# Designing a nanobody against isochorismatase domain-containing protein 2

The target was isoform 2 of isochorismatase domain-containing protein 2.

Target sequence: MAAARPSLGRVLPGSSVLFLCDMQEKFRHNIAYFPQIVSVAARMLKVARLLEVPVMLTEQYPQGLGPTVPELGTEGLRPLAKTCFSMVPALQQELDSRPQLRSVLLCGIEAQACILDPRSYPGLALTSLYPQNTTLDLLDRGLQVHVVVDACSSRSQVDRLVALARMRQSGAFLSTSEGLILQLVGDAVHPQFKEIQKLIKEPAPDSGLLGLFQGQNSLLH

Starting nanobody, numbered sequentially along the chain: QVQLVESGGGLVQAGGSLRLSCAASGATSSIKYFTWFRQAPGKEREFVAAVDNKDGYTTYLPSVKGRFTISRDNAKNTVYLQMSSLKPEDTAVYYCGGSDSIFFWYKKDIKYWGQGTQVTVSS

Backbone model:
């Protein structure tokens, strides 16, 4: 019965992994709402630490694009360096070793990472040729993908809208950080609920989403 | 299999130093990260430090960075945690761990655990 149904988008800490993708120094000034998405991703990371959700940190070509920004708060984690051409074998190996894994919570600059490889695409437009490769690869593995919309961005709001729409059309869920946090904690009796409540007490910063989702009533129908 | 045996714990005054050792034996080539975790009374076991078994990459819990140093002696097959500027908050049972996962900070991905060694930091 359950195997014949599409995923309902339920998220549990014991079967989830948080991806923090490519929030690097060289992106500070050419990604729309970069400070805001980093702030939301940092909140997601703090929740993941409290709920013991595994965290994957990635860096695109760090020799050229620099390290992950320090305000993300990734001390203790080791970044997995990647290029635009393939998923790193270590990531594939980890995913294969986790049969209980069902969902990925995706934060960062997924849509733009590949076009910034200067060895492969010198002078090419900054629009990614492979903006959803990680999402598509994860969906092909039968994983549920939640794009954390207030923690994901692109060079422009137009590129951001197109990337989000394409990921949704490919089967990813578009989710807010607070919505996912509340699903992960489950209820108010969770031992970590008070600490989670402190983290979400302040509203998420305005990351420019309202303008992106004008006409979202058509998405709800 | 892999066996991990910690030593070097004890009582030390605040501001003092201590060096923990973790002797590793068995099929240690299967270990990707050697780690240290700690568990204070009434708290969950938490990540402290890790070192990559192949390339020597190190990383630390933010509250211990700059005070603790993890290192490895391949010839002795031993992992060390040099602790300095110790604070009463560092009081805990310290566990050596071995992980074959890139999620080495997550205690459920630690495949091998030592027995633990007590560190007590007095005021």

Nothing was tested at the bench, so all structures and effects on binding described here are computer predictions.

## CDR3 and CDR2 at the target's charged loops

The first variant changed the nanobody's tyrosine 106 to arginine and was predicted to weaken binding relative to the starting design, which remained the baseline. Tyr106, in CDR3, had rested against the target's Glu52 and Pro54 and hydrogen-bonded to the Glu52 backbone. Arginine might seem a natural partner for a glutamate, but the variant could not be docked reliably. A flexible, charged side chain was perhaps a poor cover for the nonpolar proline ring.

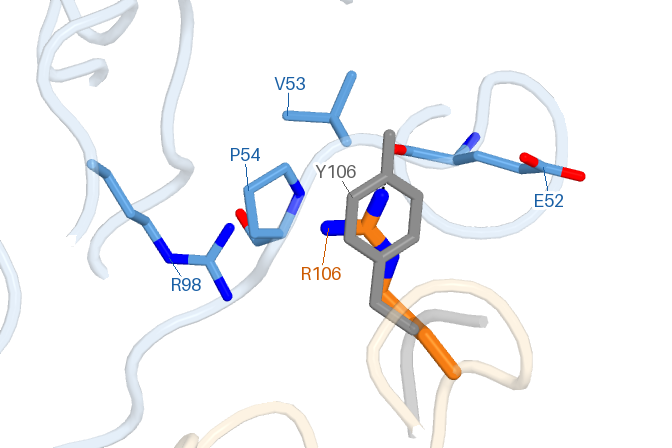
Tyrosine 106 to arginine near the target's Glu52, Val53, Pro54 and Arg98, with the old side chain in gray, the new one in orange and target residues in blue. The close-ups each come from a single predicted structure, whose polar contacts are dashed; the discussion ignores those that don't recur across predictions.

Changing aspartate 55 to alanine in CDR2 brought a large predicted loss. The nanobody's Asp55 had formed a salt bridge with the target's Arg78, as had its neighbor Asp52. Alanine has no charge to offer, and no convincing complex emerged, suggesting that one aspartate was not enough to hold this arginine.

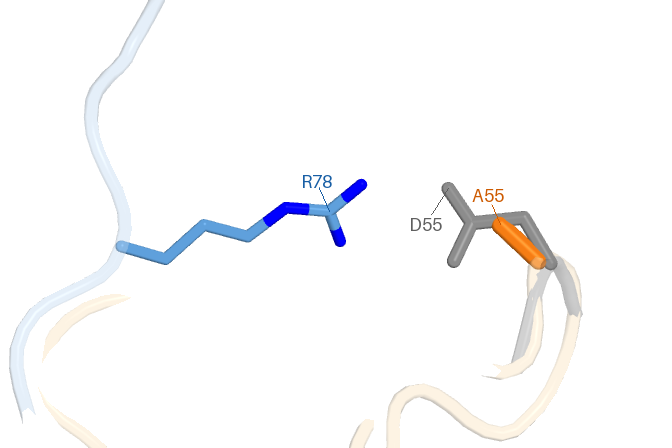
Aspartate 55 to alanine beside the target's Arg78, with the variant overlaid on the earlier design's pose.

Aspartate 100 to serine, in CDR3, was predicted to be beneficial and became the new baseline. Both side chains only grazed the target's Glu94, so the contacts did not explain the gain. Removing a negative charge near a glutamate could have helped, though the evidence was thin.

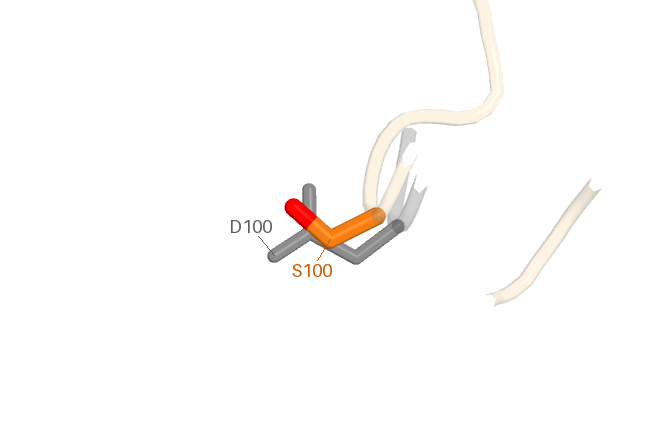
Aspartate 100 to serine, with no target residue near enough to be drawn.

## Around the target's Arg98 and Leu77

A variant changing aspartate 109 to tyrosine was predicted to weaken binding sharply. Asp109, late in CDR3, had made a salt bridge with the target's Arg98. Tyrosine removed the charge and added a bulky ring, and the binding mode became uncertain. This variant alone could not show which difference mattered.

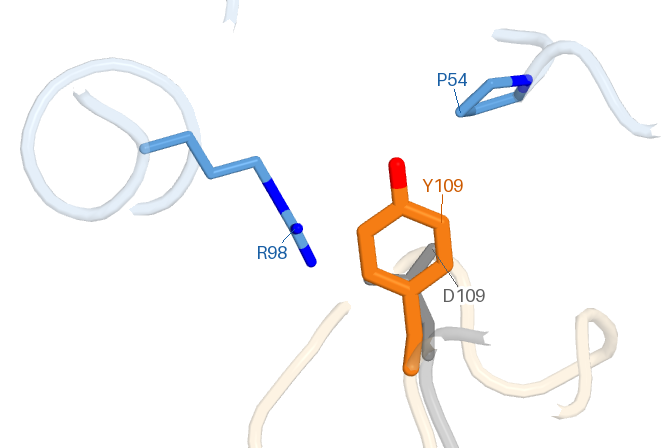
Aspartate 109 to tyrosine, shown with the target's Pro54 and Arg98.

Combining tyrosine 57 to tryptophan with aspartate 109 to tyrosine also gave a large predicted loss. Tyr57, in CDR2, had lain against the target's Arg78, while Asp109 had paired with Arg98. There was no dependable structure from which to read new contacts. Since Tyr109 had caused a large loss by itself, the result said little about Trp57.

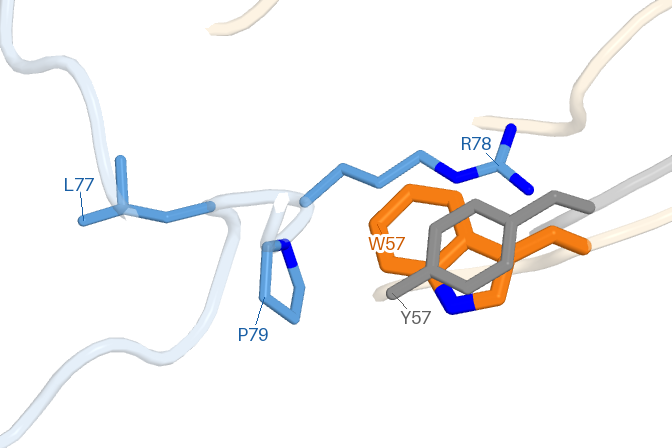
Tyrosine 57 to tryptophan near the target's Leu77, Arg78 and Pro79.

Pairing tyrosine 57 to tryptophan with tryptophan 105 to tyrosine was predicted to strengthen binding, and both changes entered the baseline. Trp57 kept the contact with the target's Arg78, offering a broader ring to its flat, charged end. In CDR3, Trp105 had touched the target's Arg49, Val55 and Leu77. Tyr105 stayed against Leu77 and added a hydrogen bond to the backbone of Val55, a strand residue.

There were apparent costs elsewhere. The nanobody's Ile102 lost contact with the target's Met56, Lys107 lost its salt bridge to Glu52, and Lys32 came close to the similarly charged Arg78. The new hydrogen bond may have helped offset these, but neither change was tried alone, so the gain belonged to the pair.

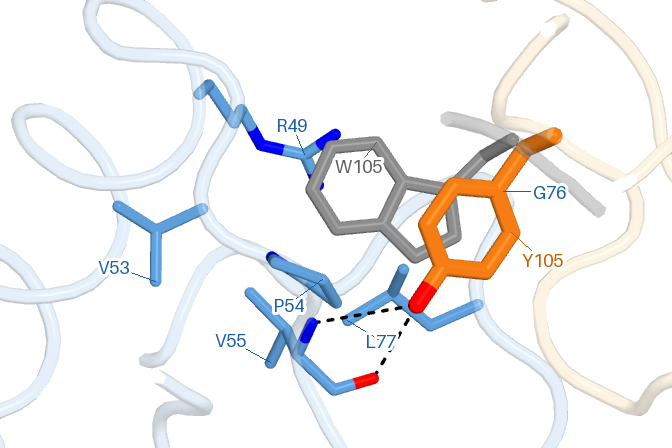
Tryptophan 105 to tyrosine among the target's Arg49, Val53, Pro54, Val55, Gly76 and Leu77.

Tyrosine 105 to phenylalanine, together with aspartate 109 to glutamine, was predicted to be strongly deleterious. Phenylalanine lacks the hydroxyl that could bond to the target's Val55 backbone, and neutral glutamine cannot form a salt bridge with Arg98. The variant had no well-defined docking position, and either change, or both, could have been responsible.

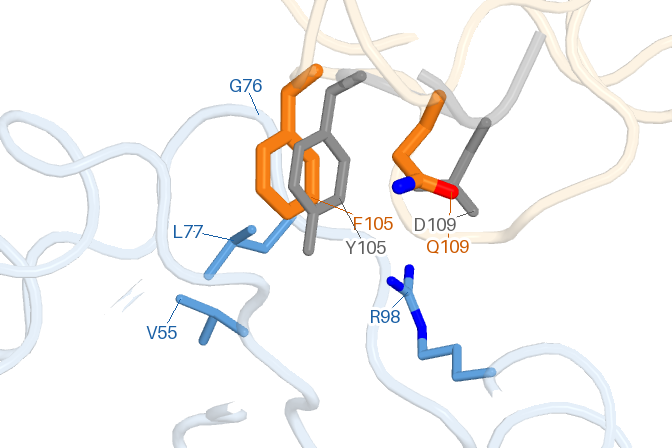
Tyrosine 105 to phenylalanine and aspartate 109 to glutamine, with the target's Val55, Gly76, Leu77 and Arg98.

## The target's Gly76–Arg78 loop and Glu94

A large predicted loss followed from changing threonine 59 to aspartate in CDR2. Thr59 had sat against the target's Gly76, and its replacement left the complex without a reliable arrangement. Glycine exposes the backbone to close approach, and a carboxylate may have been unwelcome beside carbonyl oxygens and the neighboring Glu75.

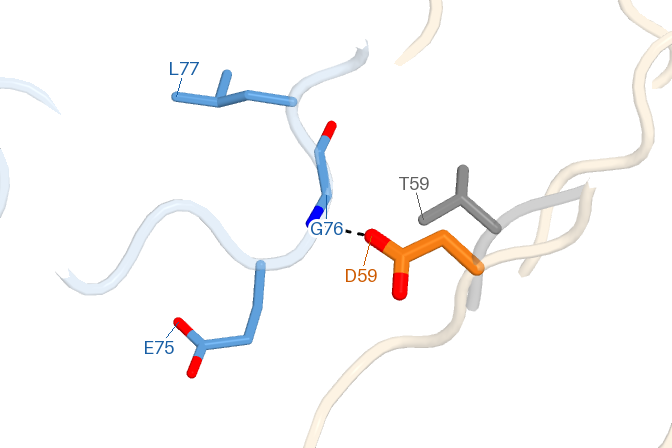
Threonine 59 to aspartate beside the target's Glu75, Gly76 and Leu77.

In CDR1, tyrosine 33 to aspartate was predicted to weaken binding greatly. Tyr33 had both leaned on the target's Arg78 and hydrogen-bonded to it. Aspartate offered a complementary charge, yet no trustworthy complex resulted. With two nanobody aspartates already engaging that arginine, the ring's reach and surface were probably worth more than a third.

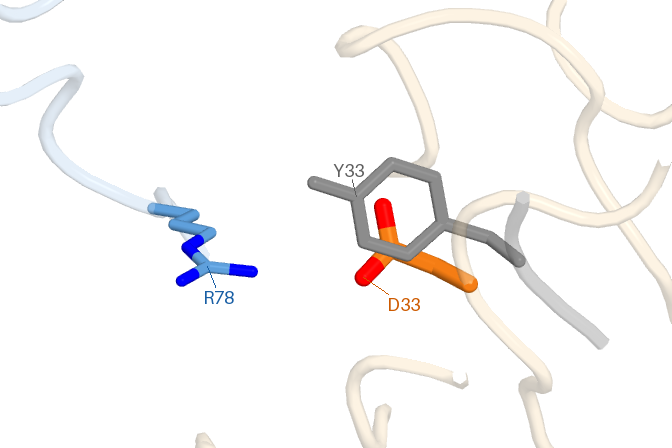
Tyrosine 33 to aspartate next to the target's Arg78.

Changing serine 100 to aspartate, which restored the original residue, was predicted to be neutral, and the baseline kept serine. Ser100 had brushed the target's Glu94, while Asp100 made no consistent contact. Serine's earlier advantage therefore did not recur here, which argued against simple charge repulsion and suggested an effect that depended on the surrounding design.

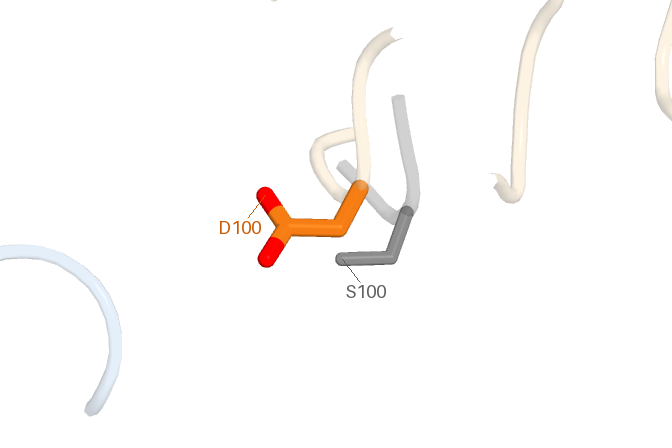
Serine 100 to aspartate, with no target residue close enough to appear.

The variant carrying tyrosine 33 to threonine and threonine 59 to proline showed a large predicted loss. It removed the ring that had met the target's Arg78 and replaced the residue touching Gly76 with one that constrains the backbone. Its placement on the target was uncertain, and the two effects could not be separated.

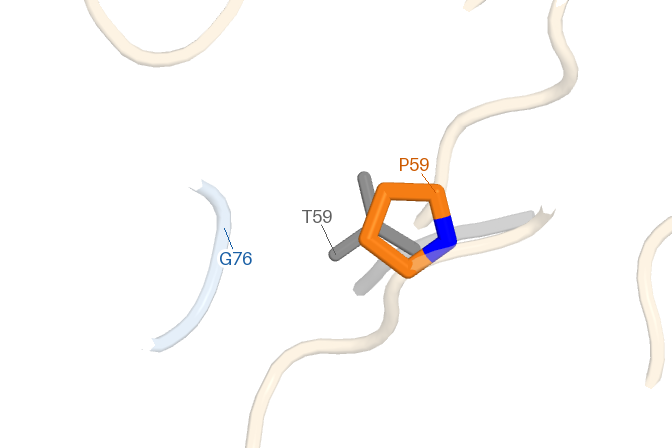
Threonine 59 to proline near the target's Gly76.

## Side chains facing Pro54, Gly76 and Arg98

Tyrosine 106 to leucine produced a predicted gain and was carried into the baseline. By this stage Tyr106 had been touching the target's Glu52, Val53 and Pro54, with a hydrogen bond to the Val53 backbone. Leu106 gave up that bond and kept only the contacts with Glu52 and Pro54. Meanwhile, the nanobody's Trp57 reached the target's Leu77, and Lys108 gained a hydrogen bond to the Glu52 backbone.

A compact, nonpolar side chain may have covered the proline while letting the nanobody settle more closely. That reading also fit the earlier loss with long, charged arginine.

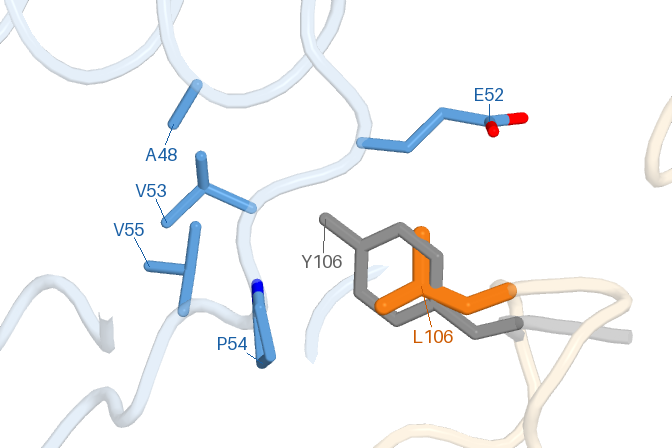
Tyrosine 106 to leucine among the target's Ala48, Glu52, Val53, Pro54 and Val55.

Threonine 59 to tryptophan was predicted to be highly deleterious. In this baseline, Thr59 both touched the target's Gly76 and hydrogen-bonded to its backbone. With tryptophan, no clear binding mode was found, plausibly because the large ring could not fit so near the loop. Together with the aspartate result, this pointed to a site suited to a small, uncharged residue.

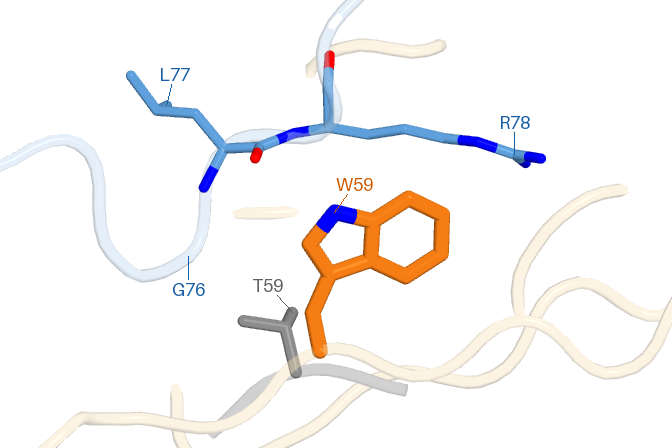
Threonine 59 to tryptophan beside the target's Gly76, Leu77 and Arg78.

Aspartate 109 to serine left predicted binding about the same, so the baseline retained aspartate. The salt bridge with the target's Arg98 gave way to a glancing contact, and Thr59 lost its hydrogen bond to Gly76. Neither interaction therefore seemed essential in this design. The earlier loss with Tyr109 may have owed more to bulk than to the missing charge, although the baselines differed.

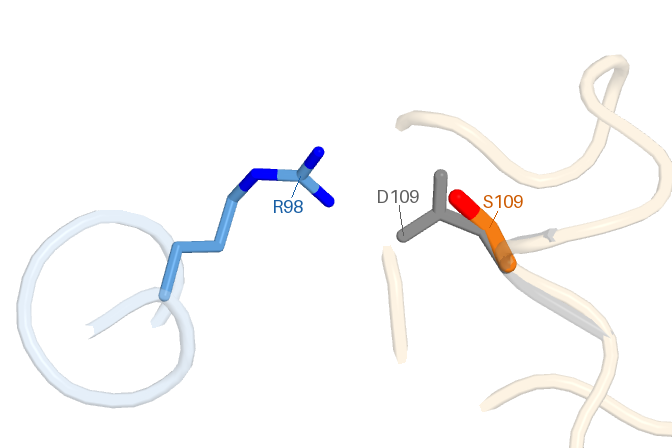
Aspartate 109 to serine next to the target's Arg98.

## The whole interface

The best design carried four changes: tyrosine 57 to tryptophan, aspartate 100 to serine, tryptophan 105 to tyrosine and tyrosine 106 to leucine. It was predicted to bind far more strongly than the starting nanobody, with a confidently modelled interface.

Its sequence was: QVQLVESGGGLVQAGGSLRLSCAASGATSSIKYFTWFRQAPGKEREFVAAVDNKDGWTTYLPSVKGRFTISRDNAKNTVYLQMSSLKPEDTAVYYCGGSSSIFFYLKKDIKYWGQGTQVTVSS

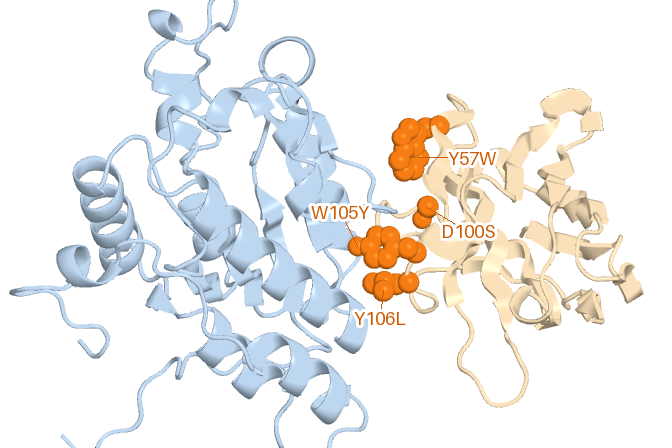
The complete final complex, with the target in pale blue, the nanobody in pale orange and side chains that differ from the start as orange spheres.

The predictions favored surrounding the target's Arg78 with both rings and negative charge: the nanobody's Tyr33, Trp57 and Phe104, alongside Asp52 and Asp55. Beside the target's Gly76, they favored small, uncharged Thr59.

Along the target's Glu52–Met56 stretch, they favored nonpolar cover from Phe103 and Leu106, with Tyr105 hydrogen-bonding to the backbone, though Tyr105 and Trp57 were supported only as a pair. Ser101 and the Ile102 backbone bonded to the target's Glu94, but these two residues, like Asp52, Phe103 and Phe104, were never varied. Serine or aspartate served at position 100, and also at 109, facing the target's Arg98.

The changes to avoid, according to the predictions, were removing the ring at 33 or the charge at 55, adding bulk at 59 or 109, and placing aspartate at 59 or arginine at 106.